# Nanobody mutations against the LktB peptidase domain

The target is the peptidase C39 domain of leukotoxin translocation ATP-binding protein LktB from Mannheimia haemolytica.

Target sequence: MEANHQRNDLGLVALTMLAQYHNISLNPEEIKHKFDLDGKGLSLTSWLLAAKSLALKAKHIKKEISRLHLVNLPALVWQDNGKHFLLVKVDTDNNRYLTYNLEQDAPQILSQDEFEACYQGQLILV

Starting nanobody, numbered sequentially along the chain: QVQLVESGGGMVQPGGSLRLSCAASGFTFSKSDMSWVRRAPGKGPEWVSTIEVFRGITYYADSVKGRFTISRDNAKNTLYLQMNSLKPEDTALYYCARVKSGSIFGSNYDYWGQGTQVTVSS

The two are predicted to dock like this:
């Protein structure tokens, strides 16, 4: 991985992590060159095209919080403001969410209230 | 058939070290989140540490942070717990456990070993 790949393009960071989870290597600079058309990070459409180019089966969906326990995880929580994060587990017994903060490069456990405060309803399933 | 077999326990003085091993078979070890759980005399199970498949992230109970290190070797289907700076409070039967799918560490486990005894006494 390049030492200074775009820390402010959390979509590219997420794609790299999800690809690695599925045993697919990528060159982040190559992906950025091909798919970051305006230099402002990957759009949703460009993210999906980049994933397809890597043979990752990615699907953008809208999903209510109450149904997140039904989806395949880890998944990318897509945020309109670009502050994406990963959802790794939904612990329905304790109403907790294991997420991965892409900016801090660290896991976080969010309470129900904390997750509701940030979740906008969009996921990319891989 | 899922099997988890712990080893490496023993008697040690305070400040000493031990390394526990857990041999796993009967499931895809590399795709399972794994934990160490301990049971002290007269107490219920206490979560110690978890290692996740996702990025190999490790978690520790506050009582063991900085002293214990969980690791795994997927080629050998083996889970490890390196225990340093042992205290009498660490005396317990230590179990290797497979985390139930969807559970966050410390919640639910679907398989356990028989345990290995660690005794720390002055």
């Amino acid at each position: 991985m390049e030492a200074n790949h775009q820390r402010n393009d959390l979509g590219l960071v997420a794609l790299t992590m999800l690809a690695q989870y599925h045993n697919i290597s990528l060159n982040p600079e190559e992906i950025k060159h091909k798919f970051d058309l305006d230099g402002k990070g990957l759009s949703l459409t460009s993210w999906l095209l980049a994933a397809k180019s890597l043979a990752l089966k990615a699907k953008h969906i809208k999903k209510e919080i109450s149904r997140l326990h039904l989806v395949n995880l880890p998944a990318l929580v897509w945020q309109d403001n670009g502050k994406h994060f990963l959802l790794v587990k939904v612990d329905t017994d304790n109403n907790r969410y294991l997420t991965y903060n892409l900016e801090q490069d660290a896991p976080q456990i969010l309470s129900q209230d904390e997750f509701e405060a940030c979740y906008q309803g969009q996921l990319i399933l891989v | 058939q899922v099997q988890l077999v712990e080893s490496g326990g023993g008697m040690v003085q305070p400040g000493g070290s031990l390394r526990l091993s857990c041999a796993a078979s009967g499931f895809t070890f590399s795709k399972s989140d794994m934990s160490w759980v301990r049971r002290a005399p007269g107490k219920g199970p206490e979560w110690v540490s978890t290692i996740e498949v996702f990025r190999g992230i490790t978690y520790y109970a506050d009582s063991v942070k900085g002293r214990f290190t969980i690791s795994r070797d997927n080629a050998k289907n083996t889970l490890y717990l390196q225990m340093n700076s042992l205290k009498p409070e660490d005396t317990a039967l230590y179990y290797c456990a497979r985390v139930k799918s969807g559970s966050i560490f410390g919640s639910n486990y679907d398989y356990w070993g028989q345990g290995t005894q660690v005794t720390v006494s002055s």

All structures and binding effects described here are computed predictions, not measurements.

## Step 1: N108H

What does N108H, in the binder's CDR3, do?

It is predicted to be neutral, so the starting design remains the current lead. Histidine keeps asparagine's hydrogen bond to target D93 and also rests against it, while binder K100 gains a salt bridge there, without evident benefit.

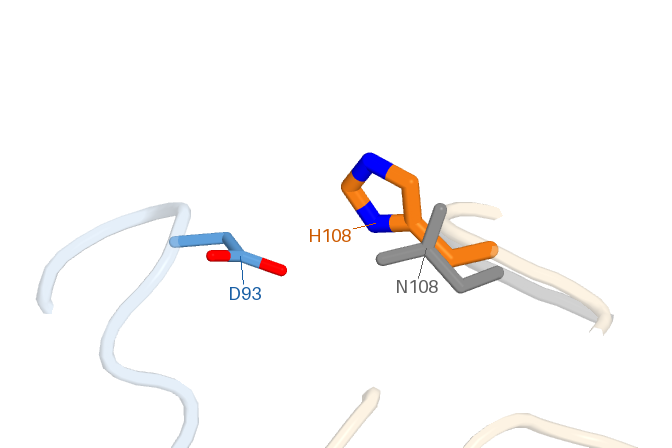
N108H beside target D93, with the old side chain gray, the new one orange and target residues blue. In every panel, a dashed line is a polar contact in that particular model; the discussion ignores those that don't recur across predictions.

## Step 2: I104L

Does moving a side-chain branch in CDR3, with I104L, matter?

Predicted binding is essentially unchanged, and the mutation is dropped. Isoleucine lies against target K89, D91, R96, L98 and I109. In a shifted pose, leucine only grazes H69, K89, V90 and T92, though new CDR2 contacts may compensate.

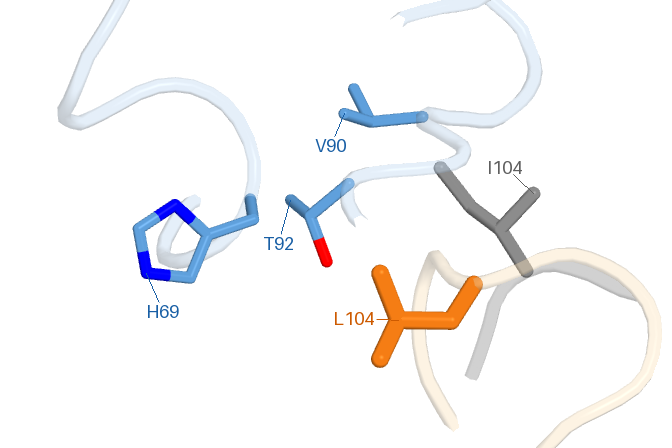
I104L near target H69, V90 and T92, with the old binder overlaid on the new pose.

## Step 3: S103E

How does S103E, adding a charge to CDR3, fare?

It is predicted to be deleterious and is discarded. The backbone hydrogen bond to target K89 survives, but glutamate sits near target D93, and the two negative charges probably repel.

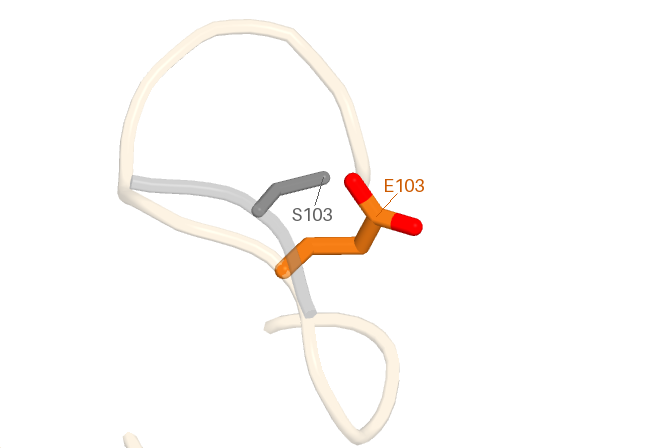
The S103E site.

## Step 4: V53S

What follows from the polar mutation V53S in CDR2?

The expected effect is neutral, so valine stays. Either side chain only brushes target Y21, which may explain the indifference.

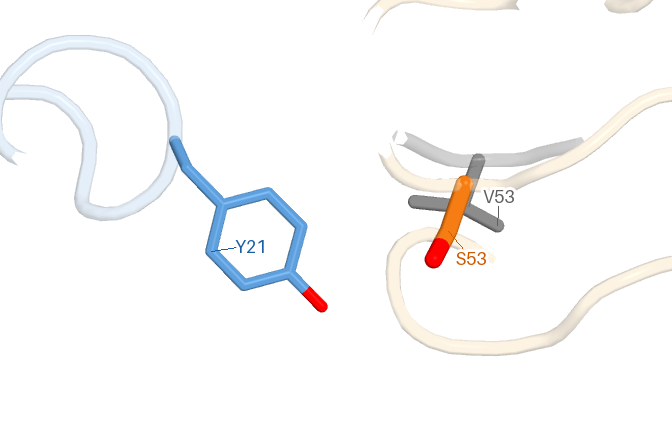
V53S beside target Y21.

## Step 5: G102T

What if G102T gives this CDR3 position a side chain?

Binding is predicted to hold steady, and glycine is retained. Both residues merely skim the target around V90 and D91. Elsewhere, changes may cancel: binder K100 gains a salt bridge to target D93 as binder R55 loses one to target D105.

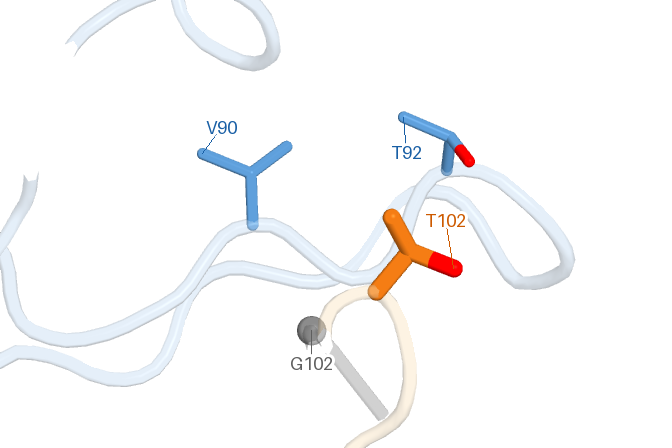
G102T near target V90 and T92.

## Step 6: E52I+I104L+F105L

How does E52I+I104L+F105L, spanning CDR2 and CDR3, perform?

It is predicted to boost binding and becomes the current lead. Binder E52 hardly reaches target K89 and L98, whereas isoleucine settles against L98, a good hydrophobic match. Binder L104 keeps contact with target K89, D91 and L98, and binder L105 takes over from phenylalanine against target I109, now joined by binder Y59. I104L alone is neutral, and the others are not isolated, so no single mutation earns the credit.

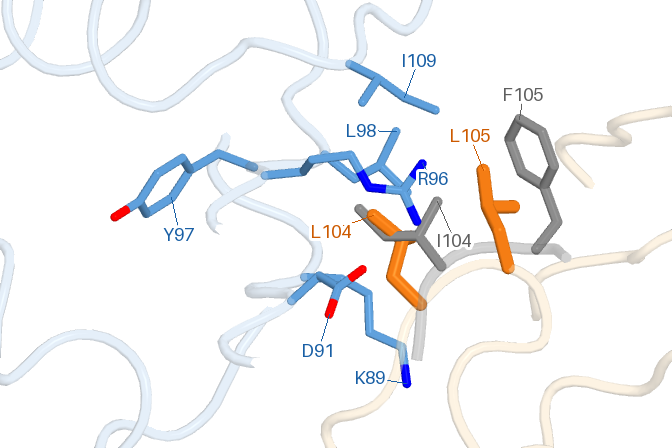
I104L+F105L among target K89, D91, R96, Y97, L98 and I109.

## Step 7: D33W

What does D33W, in CDR1, do to the current lead?

The variant is expected to be a much weaker binder and is discarded. Tryptophan touches target K89 but cannot replace aspartate's salt bridge to it. The pose shifts, and binder F54 and R55 lose their packing against target Y100. Lost charge and added bulk probably both contribute.

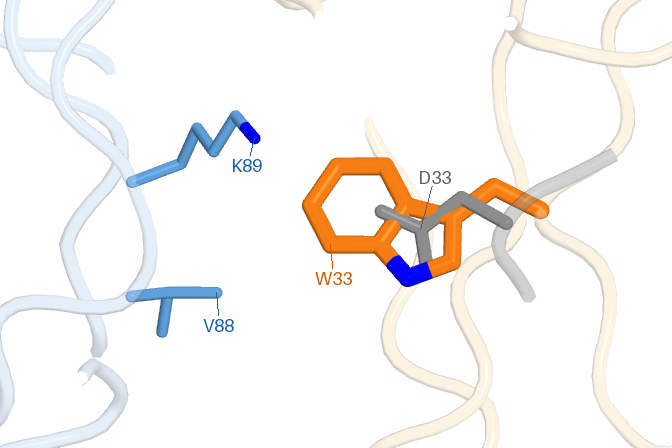
D33W beside target V88 and K89.

## Step 8: V99E

What comes of an acidic residue early in CDR3, through V99E?

It is predicted to be beneficial and is carried forward. Valine makes no lasting target contact, whereas glutamate forms a salt bridge with target K89. Giving this lysine a second acidic partner, alongside binder D33, plausibly explains the gain. Binder V53 also comes to rest on target Y21.

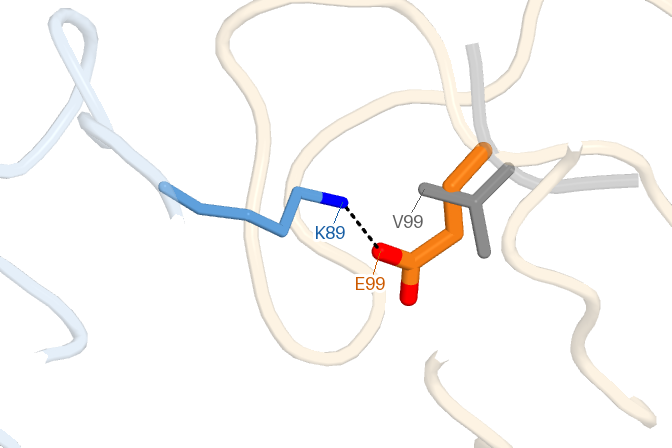
V99E beside target K89.

## Step 9: V53M

How does a longer CDR2 side chain, with V53M, fare?

It is predicted to diminish binding, so valine stays. Both residues lean on target Y21, but binder F54 loses contact with target M17, and binder R55 loses its hydrogen bond to target Y100. Methionine's length may unsettle these neighbors.

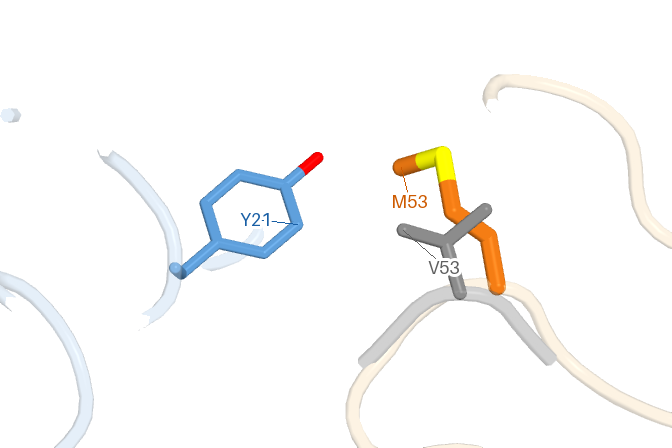
V53M beside target Y21.

## Step 10: L104R

What happens when L104R makes this CDR3 position positive?

The predicted effect is neutral, and leucine stays. Leucine nestles among target K89, D91, R96, L98 and I109; in a shifted pose, arginine instead meets H69 and hydrogen-bonds to T92. Binder E99 loses its salt bridge, perhaps offset by binder I52 and I57 reaching target V88.

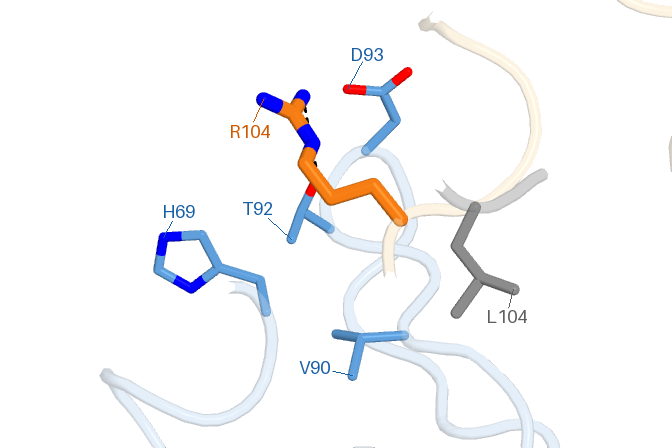
L104R near target H69, V90, T92 and D93, with the old binder overlaid on the new pose.

## Step 11: Y59I

Does removing a CDR2 ring, with Y59I, make a difference?

Little change in binding is expected, and the current lead stands. Tyrosine contacts target I109, while isoleucine, in a shifted pose, contacts target L98. One hydrophobic contact may substitute for another, although several polar links are lost elsewhere.

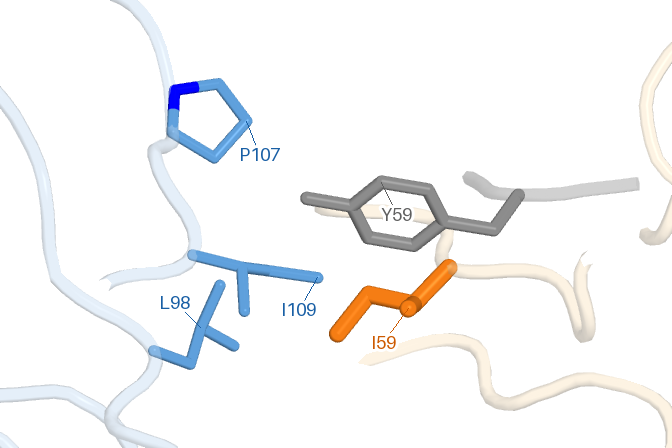
Y59I near target L98, P107 and I109.

## Step 12: I57Y

What about adding a ring to CDR2, with I57Y?

This is predicted to be strongly deleterious and is dropped. Isoleucine fits against target Y100 and P107, but tyrosine keeps only P107. The pose shifts, separating binder F54 from target P74 and bringing binder K65 near the likewise positive target R96. The ring may be too large here.

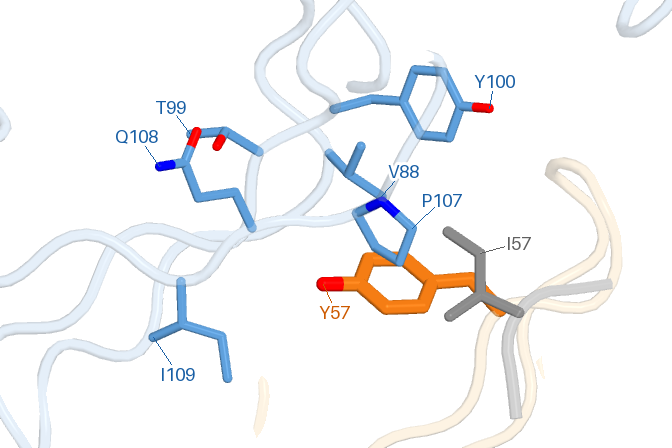
I57Y among target V88, T99, Y100, P107, Q108 and I109.

## Step 13: L104Y

How does CDR3 respond to the aromatic mutation L104Y?

Predicted binding stays about level, and leucine is kept. Like arginine, tyrosine leaves leucine's patch around target L98 for target H69 as the pose shifts. A new hydrogen bond from binder Y59 to target D91 may help compensate.

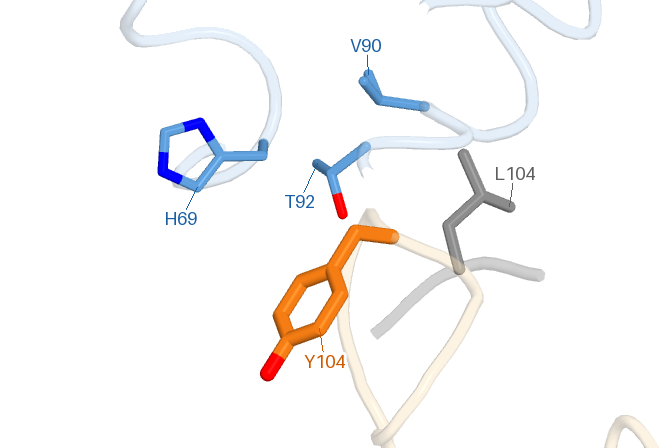
L104Y near target H69, V90 and T92, with the old binder overlaid on the new pose.

## Step 14: I52W

What is the effect of enlarging a CDR2 residue with I52W?

A far weaker binder is expected, so isoleucine stays. In the current lead it sits just within reach of target V88, K89 and L98, while tryptophan presses against the last two. However, binder V53 loses target Y21 and binder F54 loses target M17, suggesting that the bulk displaces the loop.

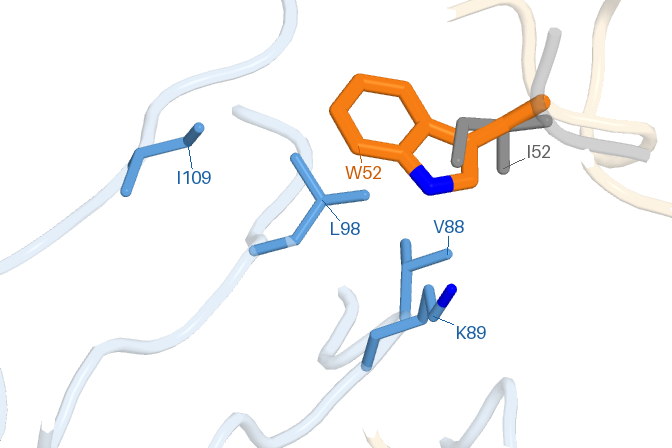
I52W among target V88, K89, L98 and I109.

## Step 15: L104K

How does lysine fare in CDR3, with L104K?

It is predicted to diminish binding and is set aside. Lysine trades leucine's broad contacts for target T92, and the shifted pose breaks the backbone hydrogen bond from binder S103 to target K89. Arginine shares the charge and that loss yet is neutral, so neither explains the difference.

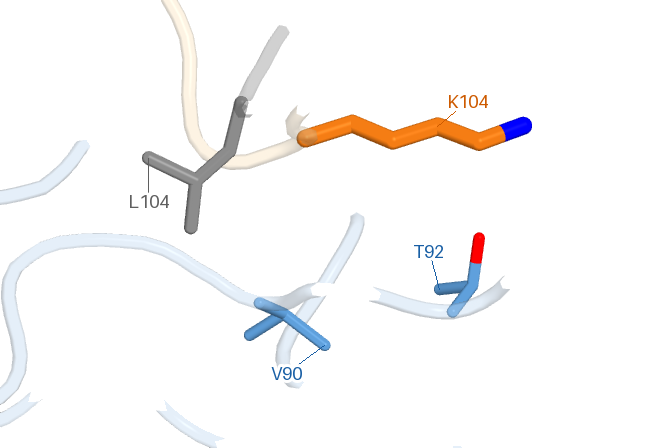
L104K near target V90 and T92, with the old binder overlaid on the new pose.

## Step 16: L105G

What if L105G removes a CDR3 side chain?

Predicted binding falls sharply, and leucine is retained. Leucine covers target I109, whereas glycine has no stable contact, and binder Y59 loses I109 too. Lost hydrophobic packing and a more flexible loop are likely causes.

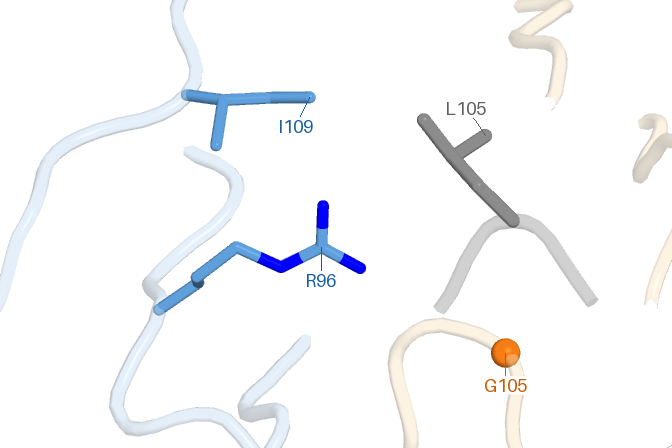
L105G near target R96 and I109.

## Step 17: D33W

What does D33W do now that the binder carries E99?

It is again predicted to be strongly deleterious and is rejected. Aspartate's salt bridge to target K89 disappears, and tryptophan lies against target Y21, P74 and V88 in a different pose. Binder E99 apparently cannot make up for this mutation.

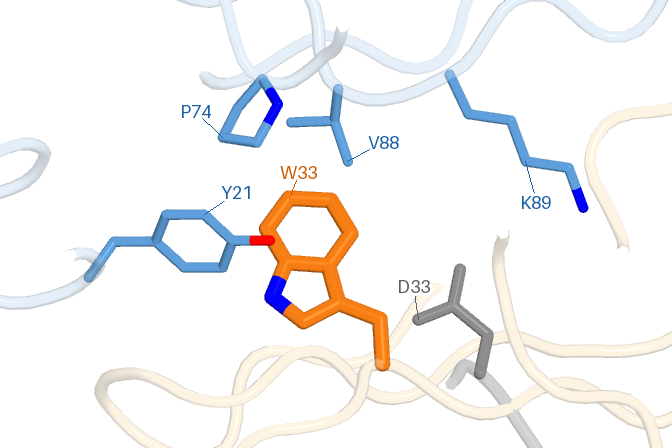
D33W with target Y21, P74, V88 and K89.

## Step 18: Y109L

Does Y109L, late in CDR3, change anything?

It is predicted to be slightly beneficial and joins the current lead. Neither residue touches the target consistently, so the contacts do not explain the gain.

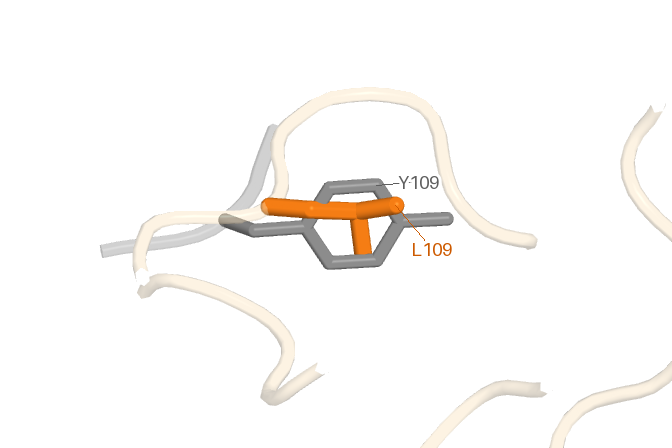
The Y109L site.

## Step 19: S101P

What does proline do in CDR3, with S101P?

It is predicted to boost binding slightly and is kept. Serine has no persistent target contact, and proline only grazes target K89 and V90. Its restricted backbone may steady the loop.

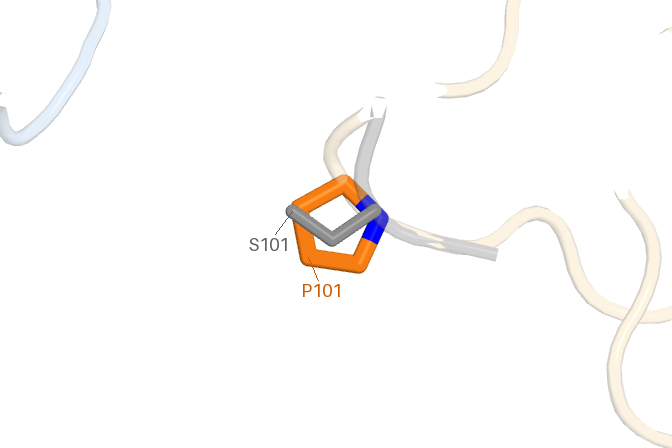
The S101P site.

## The resulting design

The best design overall carries E52I+V99E+S101P+I104L+F105L+Y109L. It is expected to be a far stronger binder than the start, and its interface is modelled with confidence.

Final sequence: QVQLVESGGGMVQPGGSLRLSCAASGFTFSKSDMSWVRRAPGKGPEWVSTIIVFRGITYYADSVKGRFTISRDNAKNTLYLQMNSLKPEDTALYYCAREKPGSLLGSNLDYWGQGTQVTVSS

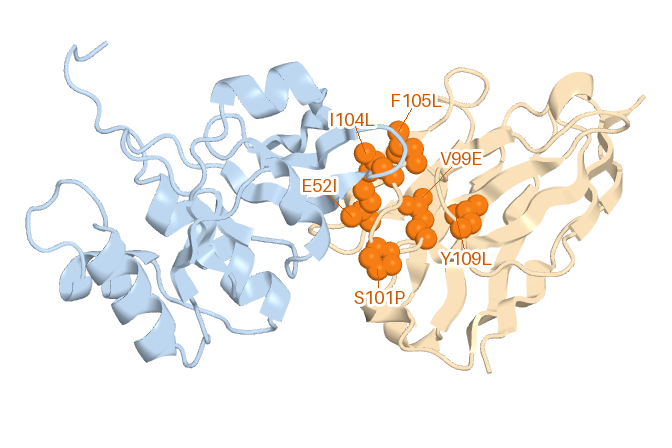
The whole final complex, with the target pale blue, the binder pale orange and side chains that differ from the start as orange spheres.

## What this target wants from a binder

The predictions favor acidic side chains at binder positions 33 and 99, both paired with target K89, which also hydrogen-bonds to the backbone of binder S103.

In CDR2, the favored designs keep aromatic F54 against target M17, Y21, P74, L86, V88 and Y100, and positive R55 paired with target D105, though neither binder residue is varied here. Isoleucine suits binder positions 52 and 57, position 53 accepts small valine or serine, and position 59 accepts tyrosine or isoleucine.

In CDR3, the predictions favor a hydrophobic side chain at 105 to cover target I109. Binder L104 makes broad contacts, yet several replacements are tolerated through a shifted pose. Binder P101 and L109 add small predicted gains.

The models argue against bulky aromatics at binder positions 33, 52 and 57 and glycine at 105, and less strongly against methionine at 53, glutamate at 103 and lysine at 104.